This site asks a binder to cover exposed hydrophobic side chains on a helix, satisfy the polar groups among them, and pair with the backbone of a neighboring strand. The target is a putative bacterial pterin-4-alpha-carbinolamine dehydratase. All structures and rankings here are computed predictions, and none comes from an experiment.

Target sequence: MILAVCLSFSAGTPTRGSETFKDAAKLTSGQITQQLKTVPGWQLEGQQLRHTYEFENFVEAIAFVNLLVNPAESLGHHPDLMINYNRVTVSLSSHDAGGLTQKDFDLAKTISTIYQKKIN

Starting minibinder, 68 residues: FQIIFRFFADRDNRDARFTRAELLRRDRRSGLYFYRLTYRYRRDGDDRDGVLIAIVDPRRNNIWLRWW

In silico complex, binder last:
């Protein structure tokens, strides 16, 4: 019995030549160097972008993590998070591309903005 | 570990909220606890559910969050 139809694969019709999906190609070393200038405080560690944020206490660190859920879902790109007391370490990479992509830097910029608004 | 559920139930963030924390496994040798956290978020005007795995190490005071 065939219950599925072909339309189940094309939610939102991503075949419109969306720049977001096609622009998820692995960045070169030179592109990474330029993009790092746009995200001060983020460091390249292997094939990952990493930044550790520090908050007043554990509750504030968790509140920050909650603020990251919607941006990650909106971009379709999710960070790895480690919470150690009042510190949150955010690690970004694009496993499917075998390295960093523009999505990693876009999310890093968004996360940086969220942090600035939270400590405001 | 009910504290984890309270921490992730942020009432100020209407666009995302955690609705369920389910203990999946407790590894007595490592002391790690594995939770499935379910959250509600909005996309294109619709509410949707998301899941992440929380790995809690109470001895080191670490929480790893993994999306899959």

Each trial mutates the template, meaning the best design so far. Mutations always refer to the binder, and target residues are identified as such.

## Trial 1: Helix and sheet

What does F8T/A16H/W67Y do to the starting design?

It ranks far worse. In the template, Phe8 covers target Ile62 and Val65, while Ala16 and Trp67 meet target Val69. All three replacements are more polar, which may suit this greasy surface poorly, but the variant has no reliable pose to inspect.

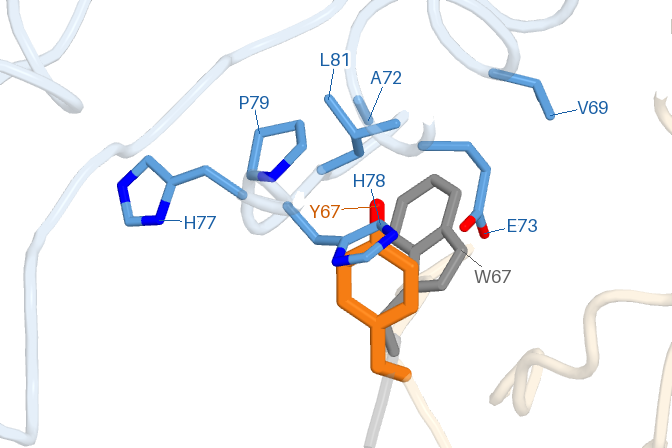
W67Y is overlaid on the earlier pose near target Val69, His78, Pro79 and Leu81, with the old side chain gray, the new one orange and target residues blue. In every panel, a dashed line is a polar contact in that particular model; only those that persist from model to model count as bonds in the text.

## Trial 2: Two tryptophans

How does A16L/W64M/W67Y fare?

This variant also ranks far worse, and its placement is uncertain. The template's Ala16 touches target Val69, Trp64 lies on target Met82, and Trp67 spans target Val69, His78, Pro79 and Leu81. W67Y recurs from trial 1, making it a suspect, though neither trial isolates it.

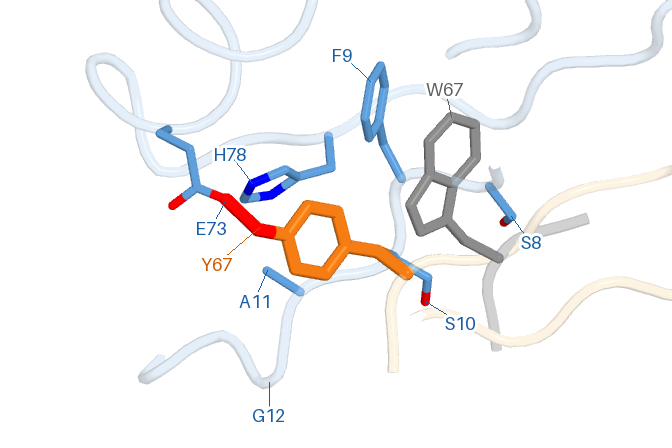
W67Y is shown with target Ser8, Phe9, Glu73 and His78.

## Trial 3: Polar side chains

What follows from N13Q/Y39S/I63Q?

The design ranks far worse, with no dependable pose. In the template, Asn13 hydrogen-bonds to the target's Asn66 backbone, Tyr39 bonds to target Glu73, and Ile63 nestles against target Phe58 and Ile83. Serine is probably too short to replace tyrosine, and glutamine too polar to replace isoleucine.

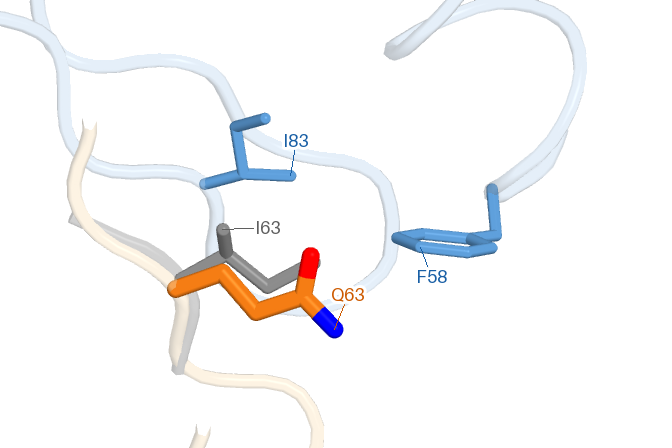
I63Q is overlaid on the earlier pose beside target Phe58 and Ile83.

## Trial 4: Two arginines

Where does R11N/R43L rank?

It ranks better and becomes the template. Arg11 has no stable partner and Arg43 only grazes target Glu73, whereas Asn11 rests on target Ala63 and Leu43 on target Ser74. The binder's helix also gains contacts with target Phe58, Val59 and Asn66. Shorter, uncharged side chains may let it settle closer.

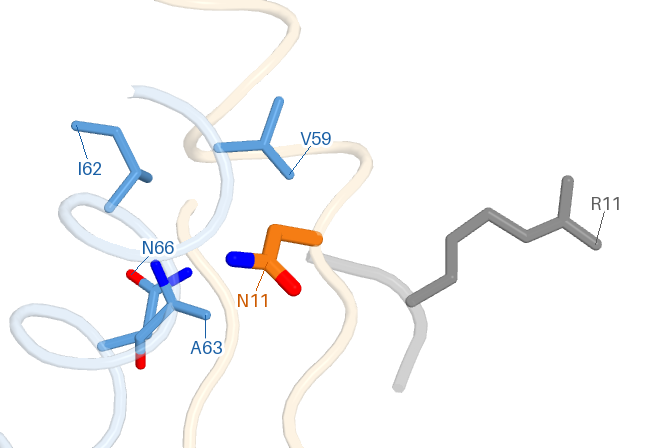
R11N is shown near target Ala63 and Asn66, with the old binder laid onto the new pose.

## Trial 5: Around the first strand

What is the effect of N13Y/A16L/F18A?

The result ranks worse. Tyr13 still touches target Leu67 but lacks asparagine's hydrogen bond to the target's Asn66 backbone. Leu16 reaches target Asn66 and Val69, while Ala18 gives up both, so moving bulk along the strand may be a poor substitute for the Phe18 ring.

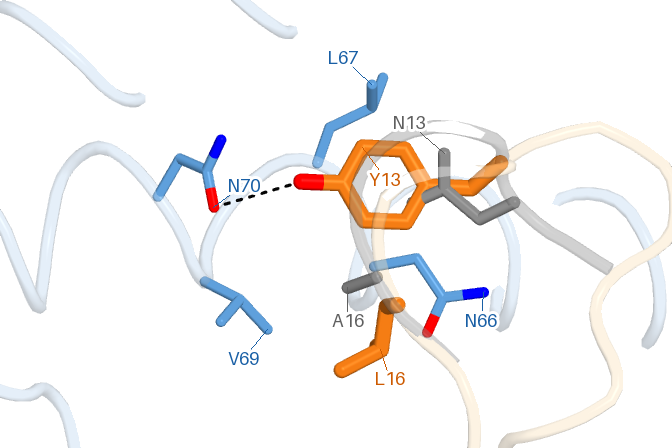
A16L and N13Y appear in an overlay with target Asn66, Leu67, Val69 and Asn70.

## Trial 6: Tyrosines in the sheet

How does Y39N/L65Y compare with the template?

It ranks far worse and cannot be placed with confidence. The template's Tyr39 contacts target Val69 and Glu73, while Leu65 meets target Leu81 through both backbone and side chain. Asparagine may lack the reach, and a tyrosine at 65 may crowd the paired strands.

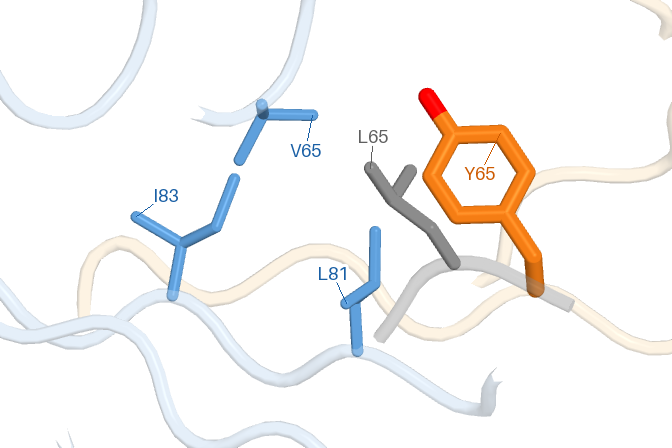
L65Y is overlaid on the earlier pose among target Val65, Leu81 and Ile83.

## Trial 7: Two hydrophobic positions

What happens with I4T/F18M?

The pair ranks far worse, leaving the pose uncertain. Ile4 normally leans on target Phe58, and Phe18 on target Asn66 and Val69. Threonine offers less nonpolar surface and methionine is more flexible than a ring, so either could loosen the fit.

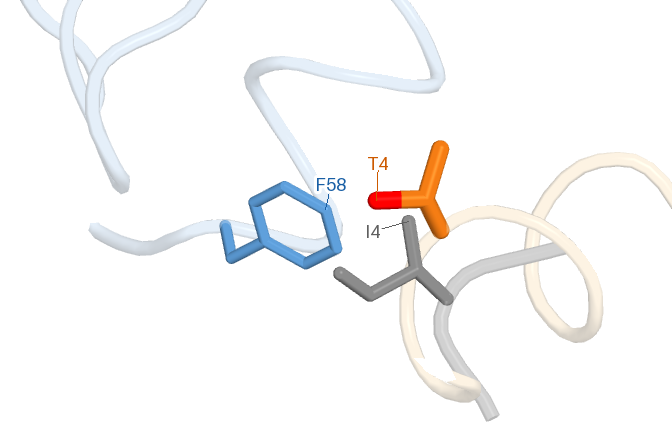
I4T is shown beside target Phe58.

## Trial 8: Along the helix

How does the design respond to F7Y/F8L/N11H?

It ranks worse. Tyr7 keeps target Val59 and Ile62 but loses target Phe58. Leu8 stays on target Ile62 without the backbone hydrogen bond to target Asn66, and His11 preserves the contact with target Ala63. The helix seems less well seated.

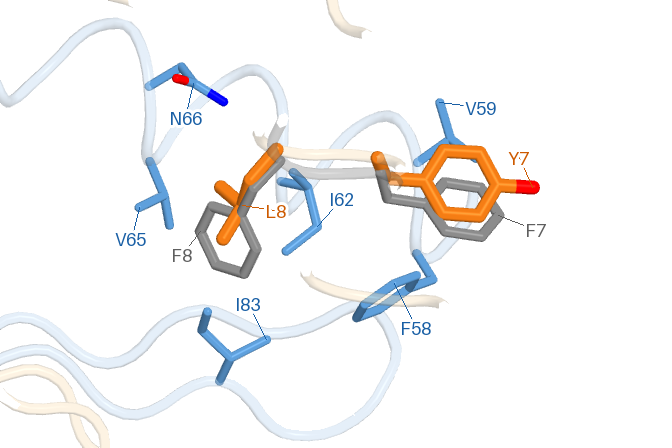
F7Y and F8L are shown with target Phe58, Val59, Ile62 and Asn66.

## Trial 9: Helix and a distant loop

What comes of F7M/F8Y/R60L?

This combination ranks worse. Met7 loses the hydrophobic contacts of Phe7, Tyr8 moves from target Ile62 to target Val59, and Phe18 leaves target Val69. Leu60 gains a backbone hydrogen bond to target Asn84, apparently too little to compensate.

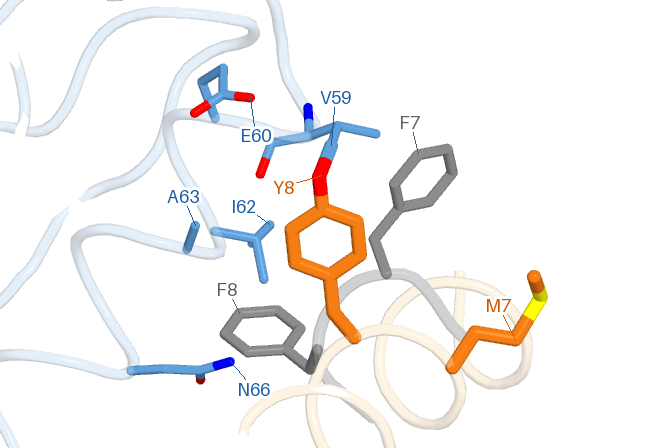
F8Y and F7M appear in an overlay with target Val59, Ile62 and Asn66.

## Trial 10: Neighboring hydroxyls

Where does F7T/F8Y land?

It ranks far worse. Thr7 only brushes target Val59 and Ile62, and Tyr8 touches target Ile62 and Asn66 without the former backbone hydrogen bond. The binder's Asn13, Asp15 and Phe18 lose contacts too, suggesting a disturbance that spreads beyond the helix.

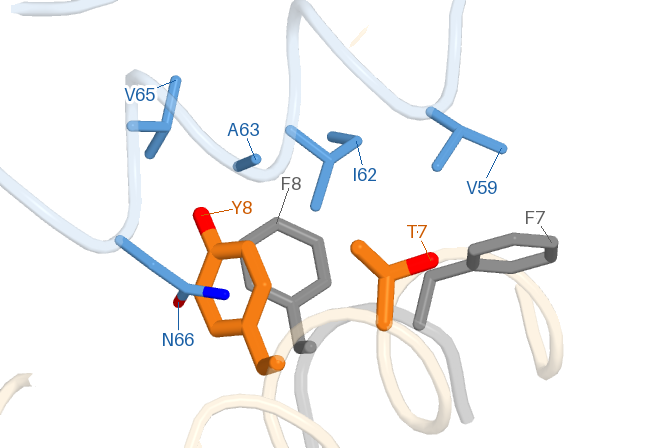
F8Y and F7T appear in an overlay with target Val59, Ile62, Val65 and Asn66.

## Trial 11: Exchanging rings

What does F7Y/R48H/W64F bring?

The design ranks about the same, so the template stays. Tyr7 covers target Phe58, Val59 and Ile62 just as Phe7 does, position 48 has no steady partner either way, and Phe64 trades target Met82 for target Asp80. Since Tyr7 is tolerated here, F8L or N11H may explain trial 8.

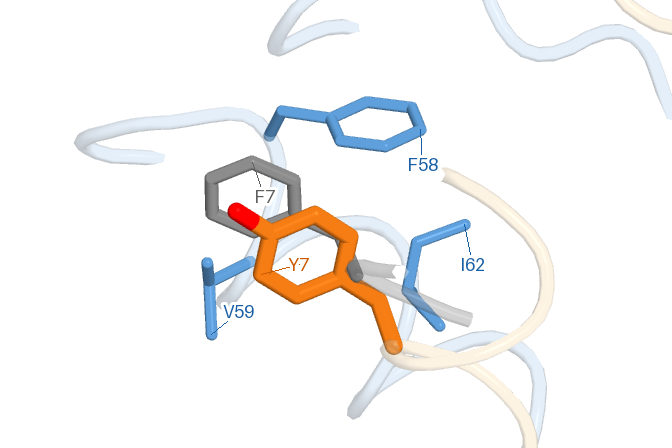
F7Y is shown with target Phe58, Val59 and Ile62.

## Trial 12: Three polar replacements

How does F8D/N13S/A16Q turn out?

The variant ranks far worse, and its pose shifts. Position 8 leaves target Ile62 for target Ser8, while Ser13 and Gln16 lose their predecessors' hold on target Asn66, Leu67 and Val69. Burying aspartate against a hydrophobic patch is costly, which could contribute to the move.

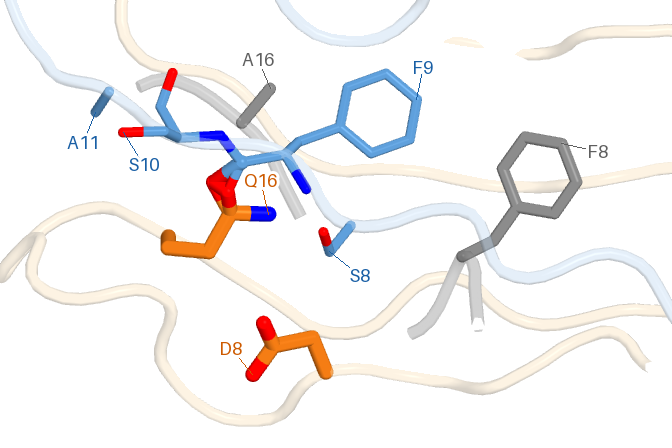
A16Q and F8D appear in an overlay with target Ser8, Phe9, Ser10 and Ala11.

## Trial 13: Three smaller side chains

What is the outcome of F7T/W64F/W67F?

It ranks better, and all three mutations join the template. Thr7 retains target Phe58, Val59 and Ile62, and Phe64 touches target Asp80 as well as Met82. Phe67 gives up target Leu81 and a hydrogen bond to target Glu73, but keeps target His78 and Pro79 and adds target Val69.

The smaller rings may fit more comfortably, though no single mutation can take the credit. Thr7 also appears in trial 10, which casts suspicion on F8Y there.

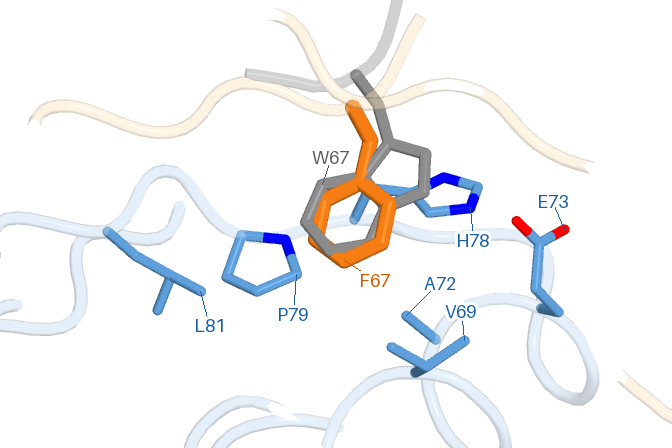
W67F is shown among target Val69, Ala72, Glu73, His78 and Pro79.

## Trial 14: Helix and adjoining loop

How does F8L/D12A compare?

It ranks worse. Leu8 keeps target Ile62 and the backbone bond to target Asn66 but no longer reaches target Val65. Position 12 has no stable contact before or after, and the binder's Ile63 loses target Phe58. Leucine may underfill the space that phenylalanine occupies.

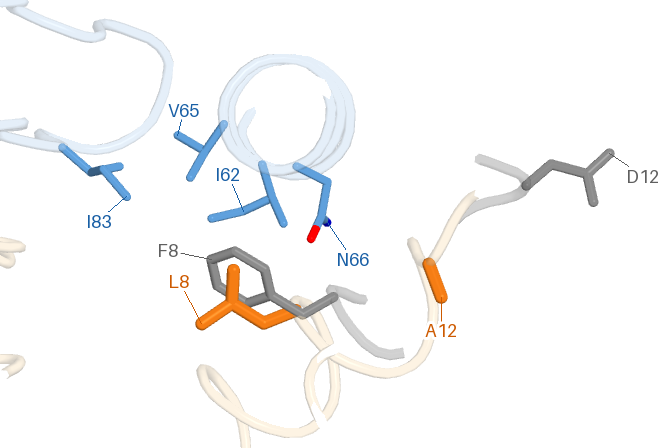
F8L and D12A are shown with target Ile62, Val65 and Asn66.

## Trial 15: Loop and third strand

What about D12A/L52M?

This pair ranks better and is carried forward. Neither old residue has a steady target contact, and the new ones only skim the surface, Ala12 at target Asn66 and Met52 at target Val69. The benefit may be indirect: Asn11 exchanges packing on target Asn66 for a backbone hydrogen bond, Asn13 gains target Leu67, and Leu65 gains target Ile83. Because D12A is shared, F8L looks the likelier liability in trial 14.

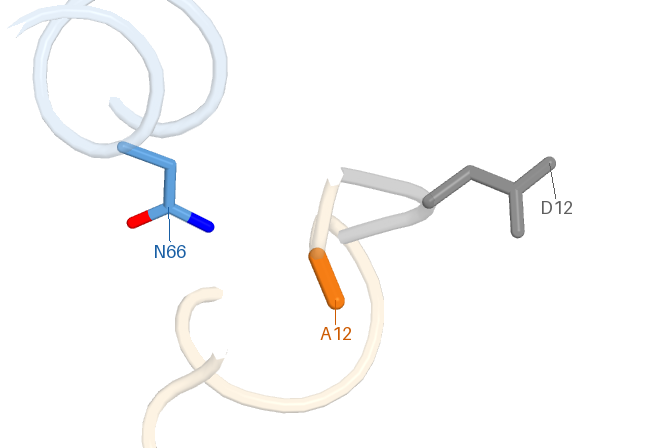
D12A is shown beside target Asn66.

## Trial 16: Near the amino terminus

What does I3R/I4F/S30R do?

The design ranks far worse. Phe4 loses the contact that Ile4 makes with target Phe58, and the binder's Leu65 lets go of target Ile83. Positions 3 and 30 lack steady target partners throughout, so the contacts cannot say what the arginines contribute.

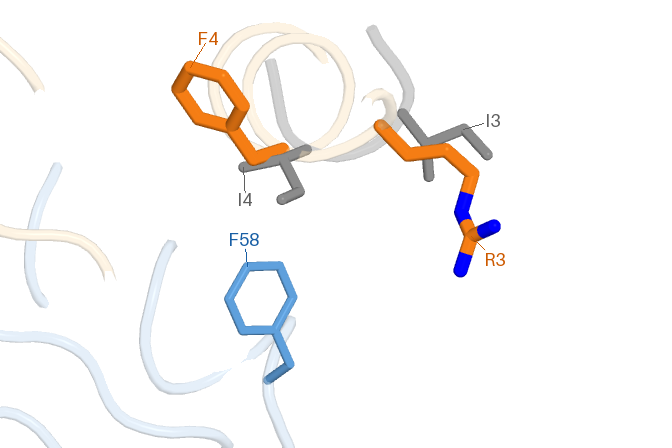
I4F and I3R are shown with target Phe58.

## Trial 17: Added bulk

How does I4F/G50A rank?

It ranks far worse. Phe4 adds target Ile62 to target Phe58, and Ala50 newly grazes target Glu73. However, Phe18 loses target Asn66 and Val69, and Tyr39 no longer lies against target Glu73. The extra bulk may pry the binder's sheet from the target helix.

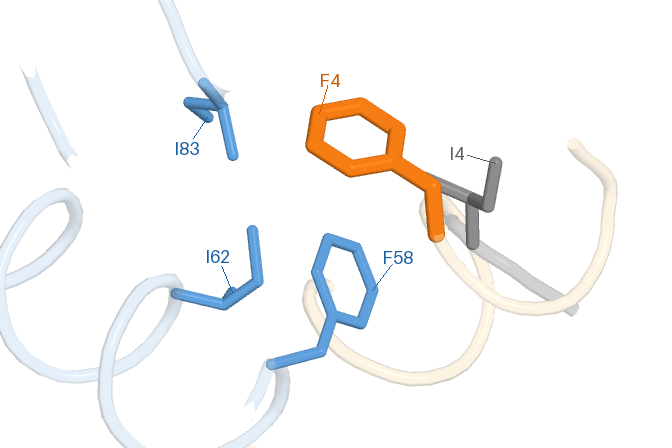
I4F is shown with target Phe58, Ile62 and Ile83.

## Trial 18: Moving a ring

What results from I4F/F8L?

The swap ranks far worse. Phe4 extends beyond target Phe58 to target Ile62 and Ile83, and Leu8 keeps the contacts of Phe8. Yet Ile63 loses target Phe58 and Asn13 loses target Leu67, so the relocated ring may gain its contacts at the expense of others.

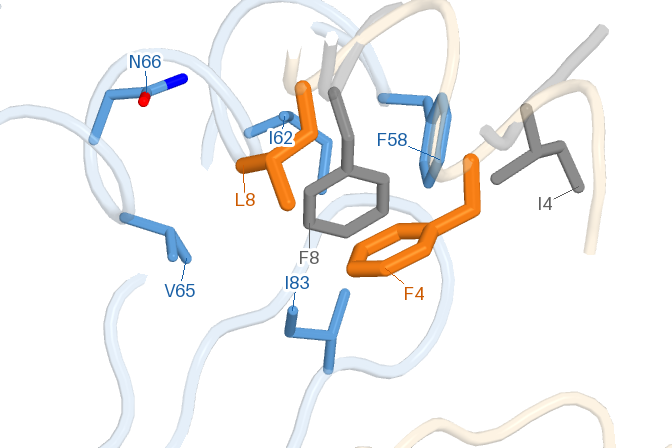
F8L and I4F are shown with target Phe58, Ile62, Asn66 and Ile83.

## Trial 19: Helix and second strand

How does F8L/Y41K/R42T fare?

It ranks far worse. Leu8 preserves the contacts of Phe8, but Lys41, despite its complementary charge, touches target Glu73 without tyrosine's hydrogen bond. Thr42 loses the backbone bond to target Asn70, and Asn13 and Asp15 lose contacts as well. The thinner polar network plausibly contributes.

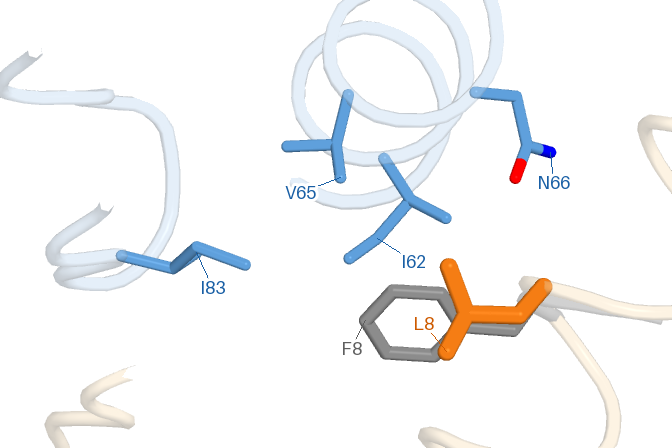
F8L is shown with target Ile62, Val65, Asn66 and Ile83.

## What this target wants

The best design comes from trial 15. It carries F7T/R11N/D12A/R43L/L52M/W64F/W67F, ranks far better than the start, and has a confidently predicted interface.

Final sequence: FQIIFRTFADNANRDARFTRAELLRRDRRSGLYFYRLTYRYRLDGDDRDGVMIAIVDPRRNNIFLRFW

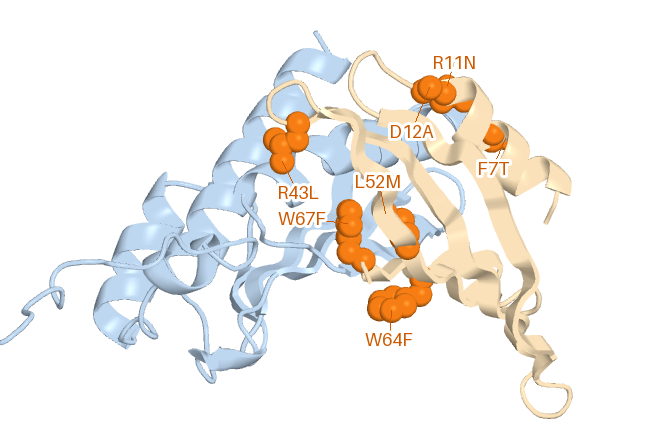
The final complex shows the target in pale blue and the binder in pale orange, with side chains that differ from the start as orange spheres.

The predictions favor hydrophobic cover for target Phe58 and Ile62, supplied by the binder's Ile4, Phe8 and Ile63. Every variant that replaces one of these ranks lower, although always alongside other mutations. Position 7 is more forgiving, accepting phenylalanine, tyrosine or threonine in suitable company.

Along the target helix, they favor small Ala16 and aromatic Phe18 over target Val69, short amides at binder positions 11 and 13 beside target Asn66, and Tyr39 and Tyr41 hydrogen-bonding to target Glu73. At the target strand, the binder's Ile63 and Leu65 pair backbones with target Ile83 and Leu81, and Arg66 forms a salt bridge with target Asp80. Phenylalanines at binder positions 64 and 67 cover target Met82 and Pro79.

The predictions argue against polar replacements at binder positions 8, 16 and 63, larger rings at 4 and 65, and removing the rings at 18, 39 and 41. They favor side chains that fit their own spot while leaving the rest of the interface seated.